Computed effects of nanobody mutations at a NifX surface

Our target is the nitrogen fixation protein NifX from Nostocales, and the stretch shown may be a single domain of it.

Target sequence: MKVAFTTSDGTHIDTHFGVAKEIDVYEVTKDGFNFVETLTFEGDLEEATHEDKITPKMEAILDCKIVYVKAIGKPVGNKLIKQGITLVRAQEYDKIPDILHVLVQSLNGDAPPLLRKALSEENKELVYAYDEE

Starting nanobody, numbered sequentially from its first residue: QVQLVESGGGLVQAGGSLRLSCAASGSISRILNMGWYRQAPGKQRELVAVIRGTGSTRYADSVEGRSTISSDNAKNTVYLQLSSLKPEDTAVYYCNAFAVVDASTGEVAEYWGQGTQVTVSS

Structure prediction before any mutation:
Amino acid sequence: MKVAFTTSDGTHIDTHFGVAKEIDVYEVTKDGFNFVETLTFEGDLEEATHEDKITPKMEAILDCKIVYVKAIGKPVGNKLIKQGITLVRAQEYDKIPDILHVLVQSLNGDAPPLLRKALSEENKELVYAYDEE
Amino acid sequence: QVQLVESGGGLVQAGGSLRLSCAASGSISRILNMGWYRQAPGKQRELVAVIRGTGSTRYADSVEGRSTISSDNAKNTVYLQLSSLKPEDTAVYYCNAFAVVDASTGEVAEYWGQGTQVTVSS
């Protein structure tokens, strides 16, 4: 499955989706995780209307199953969820390598019951995460 | 295998400056990011600075305005320039890298250096 992260440093999920300039994409399987690409969003698209800045980002990640963000606006978040994307709001200290390891464990069914419960509760939080913007 | 070798640590007076270096060697396809973490006795390891292969940087609040991270991609080396050093900056400084180790598969790995001691005397 493809998983995307809004990041400015490649390690932390530290940017709001609407202003993110870089999105890292990984492939996650039962065997591990692999880097796919860094998507970049620069130039006149950031000077355009809010929708113009957002549409290219949304289209670039439509094949992702999970998208990790620091924050996201409600209208954009709703559009991503309607496309079948699981939207995850990262905690301040989350590291991309650590999240990737947890996802691999979850695909193998090796994750401790508490981690599985936290992932389910995190998904519920993400459904409401955009209300905090 | 990838090795990270730190250098440039040592004893320095408060208000002084120091330049740390970290050279990466071994089979690396692409460095995604490199950075510096530090750990003082009895404290948790904390971020200092990170630089991406794209040139993007991030600094911890504790060193922002008095640190600069830079890279020499031809040498697979990153540098941390610390200035206006304080006794609170005394720690072991660790180099960290996250890299693609196989371009055909996209396999990644995380690497840590052995650490270099920085001691700031008052």
């Amino acid at each position: 499955m493809k998983v995307a992260f809004t990041t400015s440093d490649g390690t932390h999920i530290d940017t709001h989706f609407g202003v993110a300039k870089e999105i890292d994409v990984y492939e996650v399987t039962k065997d591990g995780f692999n880097f796919v690409e860094t998507l970049t969003f620069e130039g006149d698209l950031e000077e355009a209307t809010h929708e113009d800045k957002i549409t290219p980002k949304m289209e670039a990640i439509l094949d992702c199953k999970i998208v990790y963000v620091k924050a996201i606006g409600k209208p954009v978040g709703n559009k991503l969820i309607k496309q079948g994307i699981t939207l995850v709001r990262a905690q301040e200290y989350d590291k991309i390598p650590d999240i990737l390891h947890v996802l691999v464990q979850s695909l193998n069914g090796d994750a401790p019951p508490l981690l599985r419960k936290a992932l389910s509760e995190e998904n519920k939080e993400l459904v409401y995460a955009y209300d905090e913007e | 295998q990838v090795q990270l070798v730190e250098s440039g640590g040592g004893l320095v007076q408060a208000g002084g400056s120091l330049r740390l270096s970290c050279a990466a060697s071994g089979s690396i396809s692409r460095i995604l990011n490199m950075g510096w973490y530090r750990q003082a006795p009895g404290k948790q390891r904390e971020l200092v600075a990170v630089i991406r292969g794209t040139g993007s940087t991030r600094y911890a609040d504790s060193v922002e305005g008095r640190s600069t991270i830079s890279s020499d991609n031809a040498k697979n080396t990153v540098y941390l320039q610390l200035s206006s050093l304080k006794p609170e900056d005394t720690a072991v400084y660790y180099c960290n890298a996250f890299a693609v180790v196989d371009a055909s598969t996209g396999e990644v790995a995380e690497y840590w250096g052995q650490g270099t001691q920085v001691t700031v005397s008052s």

Nothing here has been measured at the bench: the structures are computed, and each effect is called from how a structure prediction model scores the interface.

1. We begin in CDR1, the nanobody's first binding loop. Per the model, arginine in place of Asn33 probably impairs recognition of the target. In the starting design, our first reference, Asn33 hydrogen-bonds through its side chain to the backbone of the target's Gly10, and also to the target's Thr11. With arginine, the model no longer settles on a trustworthy placement, so we have no new contacts to read. A likely reason is size: arginine is much longer than asparagine, and this spot may not accommodate it. Asn33 stays.

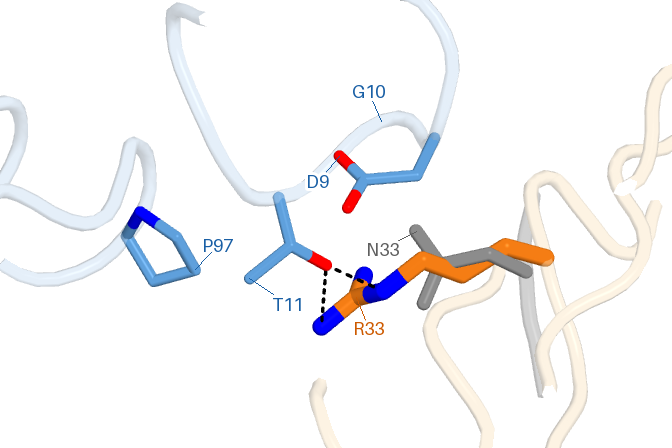
Close-up of arginine in place of Asn33, with the old side chain in gray, the new one in orange, and the target's Asp9, Gly10, Thr11 and Pro97 in blue. Throughout, dashed lines are the polar contacts of just the one model drawn; a bond that most other predictions lack is treated as absent in the text.

2. Now to CDR3, the long third loop. The mutant with leucine in place of Thr105 binds the target worse, probably. In the reference, Thr105 makes only slight contact with the target's Asn34, a polar residue on a strand. The leucine version gives no reliable pose, so what the new side chain would touch is unknown. Perhaps a greasy side chain suits a polar neighbor less well than threonine does, but with so little contact to lose, that is a tentative reading. The reference keeps Thr105.

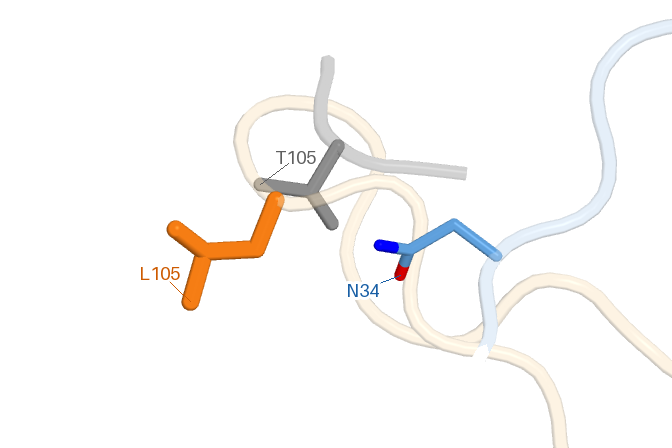
Close-up of leucine in place of Thr105, with the target's Asn34 drawn.

3. Back in CDR1, the mutant with phenylalanine in place of Leu32 shows poorer predicted binding. Leu32 of the reference rests against the target's Phe35, an aromatic residue on a strand, in a plain hydrophobic contact. Phenylalanine is hydrophobic too, yet the model cannot place this mutant with confidence. The inference is that the bulkier aromatic ring doesn't fit where leucine does. Leu32 remains in the reference.

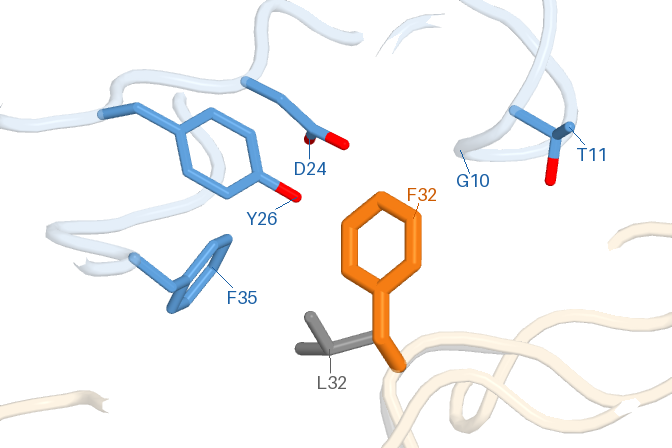
Close-up of phenylalanine in place of Leu32, the mutant laid onto the earlier design's pose, with the target's Gly10, Thr11, Asp24, Tyr26 and Phe35 drawn.

4. We stay at the same position. Owing to methionine in place of Leu32, the modelled complex weakens. The contact at stake is the same one, leucine against the target's Phe35. Methionine is also nonpolar and not very different in bulk, but it is unbranched and more flexible, which may make it a poorer partner for that ring. The prediction offers no dependable pose to check this against. Leucine is retained.

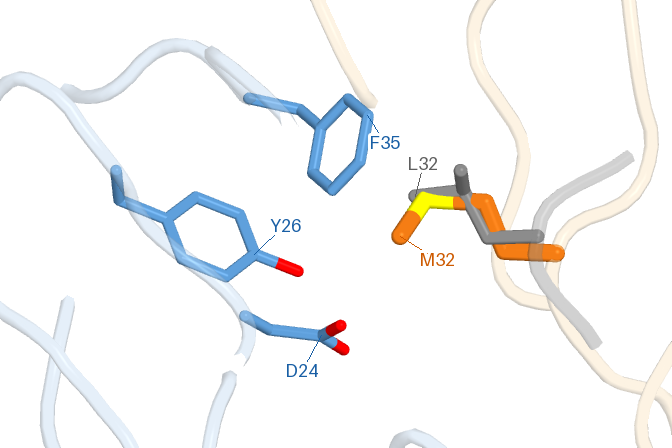
Close-up of methionine in place of Leu32, with the target's Asp24, Tyr26 and Phe35 drawn.

5. Next comes CDR2, the second loop. Regarding the target, the mutant with leucine in place of Arg52 is predicted to be a worse binder than the reference. Arg52 does a great deal here. It forms salt bridges with the target's Glu22 and Asp24, hydrogen-bonds to Thr38, and lies against Ser8, Asp9 and Gly10. Leucine can fill space, but it has no charge to offer two acids, which probably explains the loss. The mutant has no confident placement, and Arg52 stays.

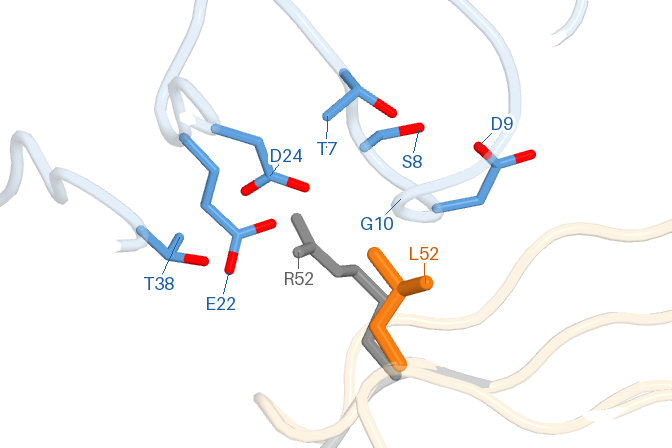
Close-up of leucine in place of Arg52, the mutant laid onto the earlier design's pose, with the target's Thr7, Ser8, Asp9, Gly10, Glu22, Asp24 and Thr38 drawn.

6. Per the model, asparagine in place of Gly106 probably enhances recognition of the target. This CDR3 residue already pairs backbone to backbone with the target's Phe35. Asparagine keeps that bond and adds another, from its side chain to the backbone of Phe35. Elsewhere, the nanobody's Phe98 now reaches the target's Leu100, while Thr54 and Ser56 lose their hydrogen bonds to Glu22, and Arg58 no longer packs against Asp14. The added polar side chain, which glycine lacks, plausibly outweighs those losses. Asn106 is carried forward, giving us a new reference.

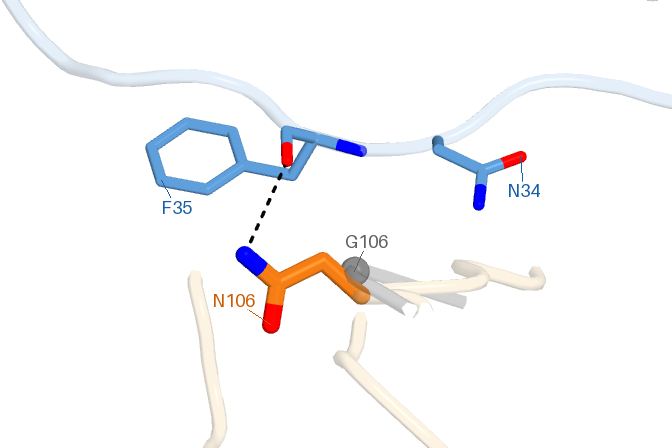
Close-up of asparagine in place of Gly106, with the target's Asn34 and Phe35 drawn.

7. We return to CDR2 in the new reference. The mutant with serine in place of Arg52 binds the target worse, probably. Arg52 still holds its salt bridges with the target's Glu22 and Asp24 and its hydrogen bond to Thr38, and it packs on Asp9. Serine is polar, so it could in principle hydrogen-bond, but it is short and uncharged. The likely cost is the lost positive charge among acidic residues. No firm pose emerges for this mutant, and arginine is kept.

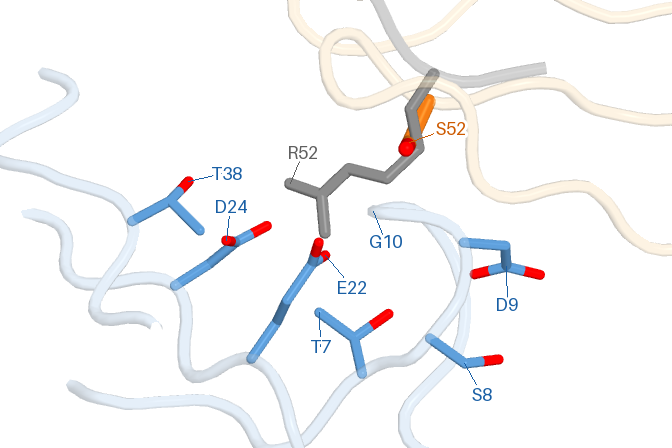
Close-up of serine in place of Arg52, with the target's Thr7, Ser8, Asp9, Gly10, Glu22, Asp24 and Thr38 drawn.

8. The mutant with isoleucine in place of Val100 shows better predicted binding. In the reference, this CDR3 valine only grazes the target's Phe35. Isoleucine, one carbon larger and just as nonpolar, packs properly against that ring. Here the contacts and the outcome agree: a little more hydrophobic surface probably helps beside an aromatic residue. Ile100 joins Asn106 in the reference.

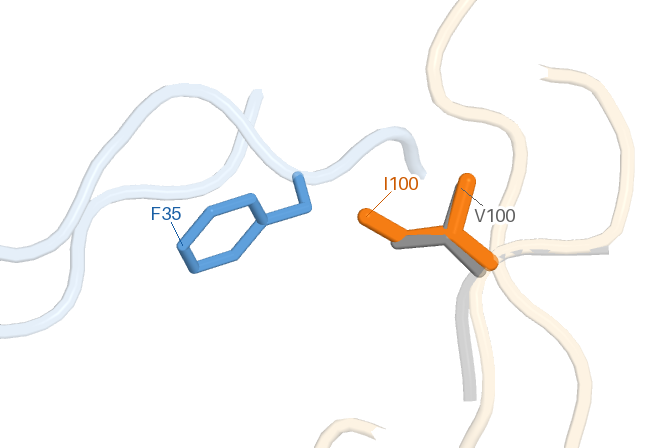
Close-up of isoleucine in place of Val100, with the target's Phe35 drawn.

9. Owing to leucine in place of Glu107, the modelled complex strengthens. This position is in CDR3, right after Asn106. The reference's glutamate has only light contact with the target's Phe33 and Asn34, and the leucine has the same light contact with the same two residues. The mutation swaps a negative charge for a nonpolar side chain, but the listed contacts don't tell us why that should help. We take the gain as predicted and leave the cause open. Leu107 is carried forward.

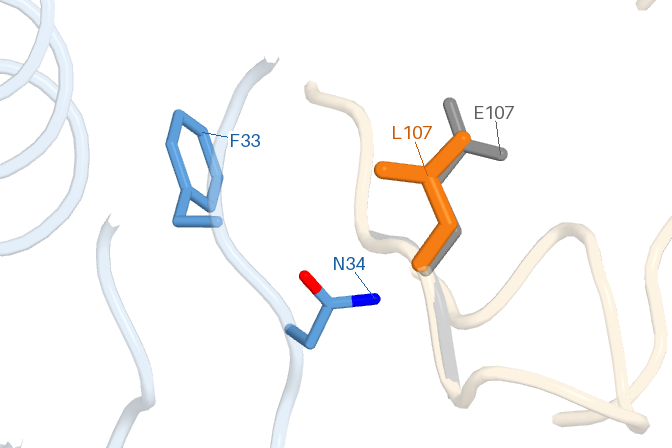
Close-up of leucine in place of Glu107, with the target's Phe33 and Asn34 drawn.

10. Regarding the target, the mutant with histidine in place of Gly53 is predicted to be a worse binder than the reference. Gly53 sits in CDR2, next to the busy Arg52, but has no lasting contact with the target itself. Histidine doesn't gain one either. So the interface contacts do not explain this result. One possibility is that a large side chain disturbs a loop that is comfortable with glycine, but nothing in the contacts confirms it. Gly53 stays.

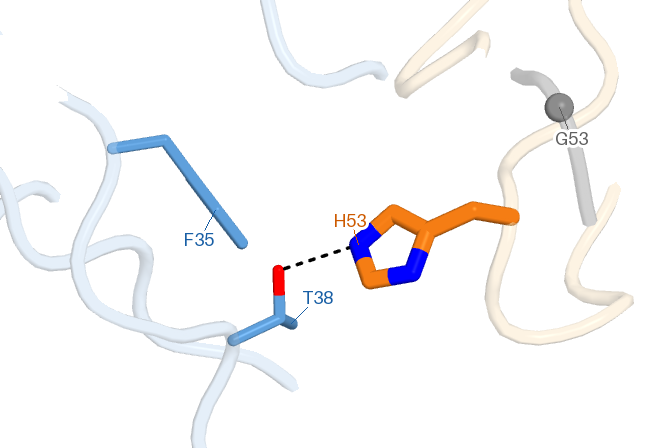
Close-up of histidine in place of Gly53, with the target's Phe35 and Thr38 drawn.

11. We come back to CDR1. Per the model, valine in place of Leu32 probably impairs recognition of the target, and by a large margin. The reference's leucine still packs against the target's Phe35. Valine is hydrophobic and branched, but shorter, so it probably covers less of that ring. The predicted pose is too uncertain to show what valine does instead. Leu32 is unchanged in the reference.

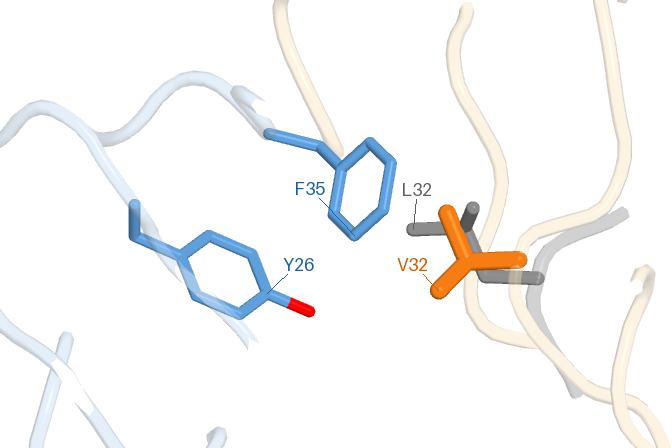
Close-up of valine in place of Leu32, with the target's Tyr26 and Phe35 drawn.

12. The mutant with glycine in place of Leu32 binds the target far worse, probably. Glycine has no side chain at all, so nothing is left at this position to pack against the target's Phe35. The loss of that hydrophobic contact is the simplest explanation, and glycine may also make the loop more flexible. The model again finds no placement it can stand behind. Leucine holds its place.

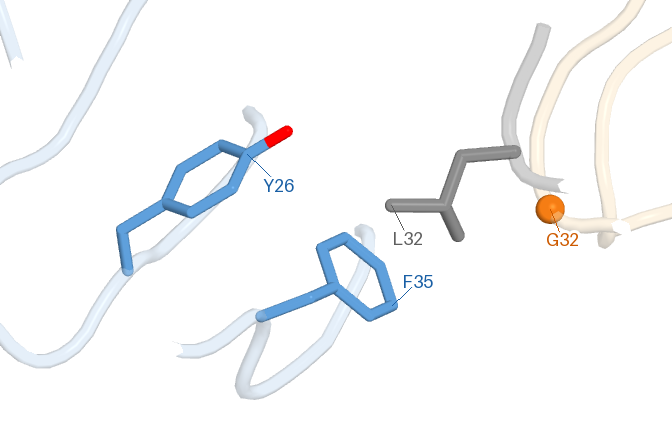
Close-up of glycine in place of Leu32, with the target's Tyr26 and Phe35 drawn.

13. One residue along, the mutant with valine in place of Asn33 shows better predicted binding. The reference's asparagine hydrogen-bonds to the backbone of the target's Gly10 and to Thr11. Valine can make neither bond with its side chain, and packs against Gly10 instead. This teaches us something: a hydrogen bond seen in a model isn't necessarily worth keeping. A compact nonpolar side chain probably suits this spot beside glycine better. Val33 is carried forward, alongside Ile100, Asn106 and Leu107.

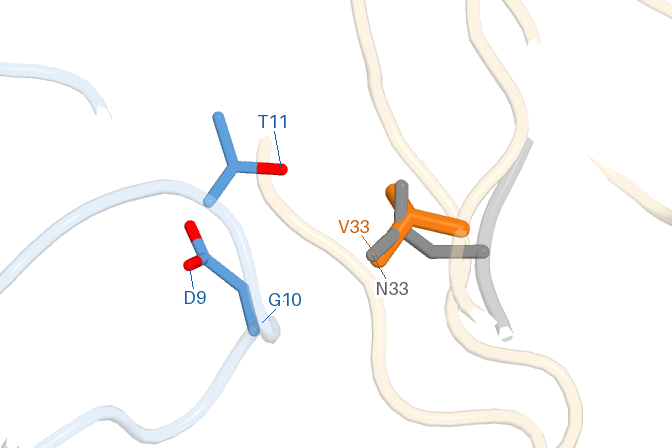
Close-up of valine in place of Asn33, with the target's Asp9, Gly10 and Thr11 drawn.

14. Owing to alanine in place of Glu110, the modelled complex weakens greatly. Glu110 is near the end of CDR3, facing a helix of the target. In the starting design it formed a salt bridge with the target's Lys95; in the present reference it hydrogen-bonds to His101, while sitting near Asp98, which carries the same negative charge. Alanine removes that awkward pairing, but it also gives up the hydrogen bond and only brushes His101. The lost polar contact probably matters more than the relieved repulsion. Glu110 stays.

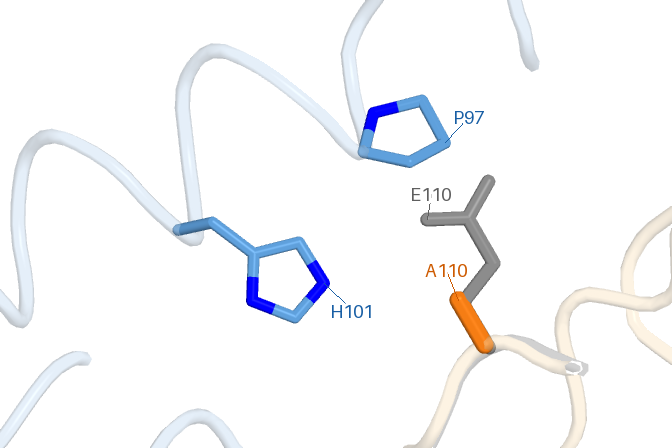
Close-up of alanine in place of Glu110, with the target's Pro97 and His101 drawn.

15. Regarding the target, the mutant with leucine in place of Phe98 is predicted to be about as good a binder as the reference. Phe98, in CDR3, packs against the target's Tyr26, Phe33, Pro97 and Leu100. Leucine keeps only the Pro97 contact, though the nanobody's Val108 now packs on Tyr26. That replacement contact may offset part of the loss, and leucine is still hydrophobic. With no predicted gain, the mutation isn't carried forward, and Phe98 remains.

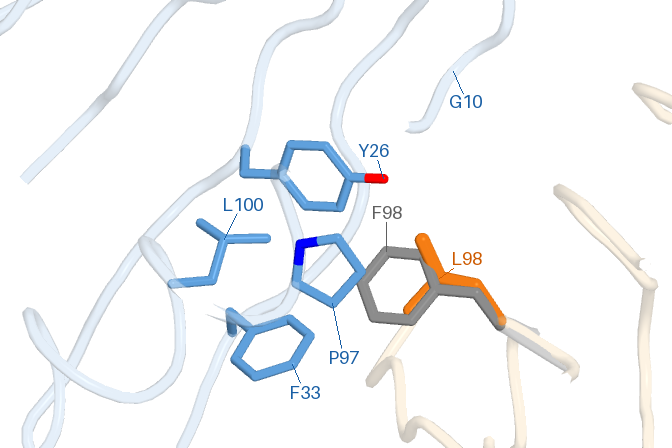
Close-up of leucine in place of Phe98, with the target's Gly10, Tyr26, Phe33, Pro97 and Leu100 drawn.

16. Per the model, tyrosine in place of Val108 probably impairs recognition of the target severely. Val108 lies in the middle of the CDR3 contact. Its backbone pairs with the backbone of the target's Phe33, and its side chain packs among Phe33, Asn34 and Phe35. Tyrosine is far bulkier and carries a polar hydroxyl, so it probably doesn't fit where valine does. The mutant's pose can't be trusted in detail. Val108 is kept.

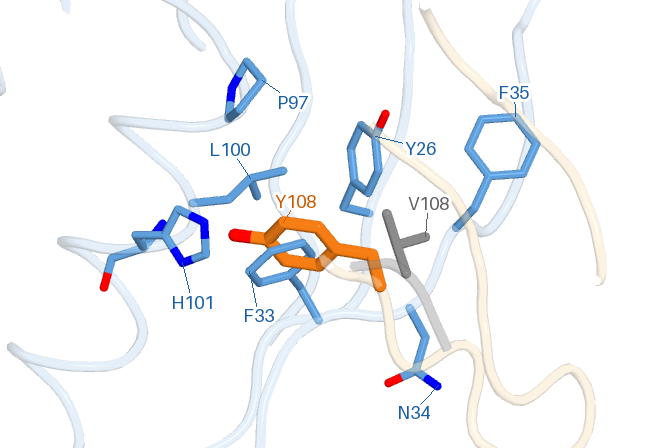
Close-up of tyrosine in place of Val108, the mutant laid onto the earlier design's pose, with the target's Tyr26, Phe33, Asn34, Phe35, Pro97, Leu100 and His101 drawn.

17. The mutant with tyrosine in place of Arg52 binds the target far worse, probably. In the reference, Arg52 bridges to the target's Glu22 and Asp24, hydrogen-bonds to Thr38, and packs on Asp9 and Gly10. Tyrosine is large and can hydrogen-bond, but it lacks the positive charge, and that is the likely shortfall beside two acids. No credible pose comes out of the prediction. Arg52 stays in the reference.

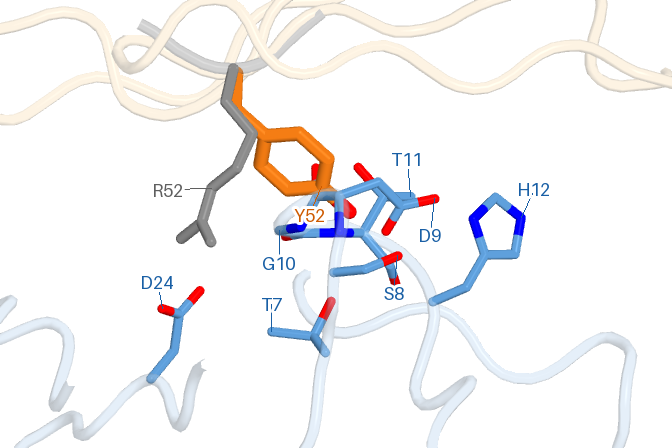
Close-up of tyrosine in place of Arg52, the mutant laid onto the earlier design's pose, with the target's Thr7, Ser8, Asp9, Gly10, Thr11, His12 and Asp24 drawn.

The best design overall is therefore the reference we now hold, with Val33, Ile100, Asn106 and Leu107. It is predicted to bind far better than the starting nanobody, and its modelled interface is confident.

Final nanobody sequence: QVQLVESGGGLVQAGGSLRLSCAASGSISRILVMGWYRQAPGKQRELVAVIRGTGSTRYADSVEGRSTISSDNAKNTVYLQLSSLKPEDTAVYYCNAFAIVDASTNLVAEYWGQGTQVTVSS

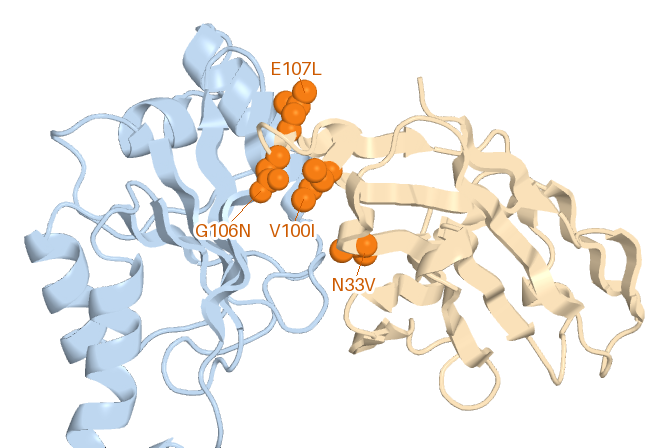
The whole final complex, with the target in pale blue, the nanobody in pale orange, and the side chains that differ from the start as orange spheres.

So what does this target want from a binder? The predictions favor an arginine at position 52, facing the target's acidic Glu22 and Asp24. Leucine, serine and tyrosine all do worse there, so neither bulk nor polarity seems to replace the positive charge. Arg58 makes similar salt bridges with Asp9 and Asp14, but no mutation tests it.

Around the target's Phe35, they favor well-fitted hydrophobic side chains. Leucine is preferred at 32 over phenylalanine, methionine, valine and glycine, so being nonpolar isn't enough. Isoleucine is preferred over valine at 100. At 108, valine is preferred over the much larger tyrosine. Position 98 is more forgiving, with phenylalanine and leucine predicted to be about equal.

Beside Gly10, compact valine at 33 is favored over asparagine, and long, charged arginine is disfavored. Along the strand holding Phe33, Asn34 and Phe35, asparagine at 106 is favored for its extra hydrogen bond to the target's backbone, and threonine is favored over leucine at 105. Leucine at 107 is favored over glutamate, for reasons the contacts leave unclear. Near His101, glutamate at 110 is worth keeping despite the nearby Asp98.

What should we avoid? The predictions disfavor removing the charge at 52, trimming or reshaping Leu32, putting bulk at 108, cutting back Glu110, and placing histidine at 53, even though Gly53 itself doesn't touch the target. The general lesson is to weigh fit and charge at each position, and not simply to count bonds. All of this remains a set of predictions until someone measures binding.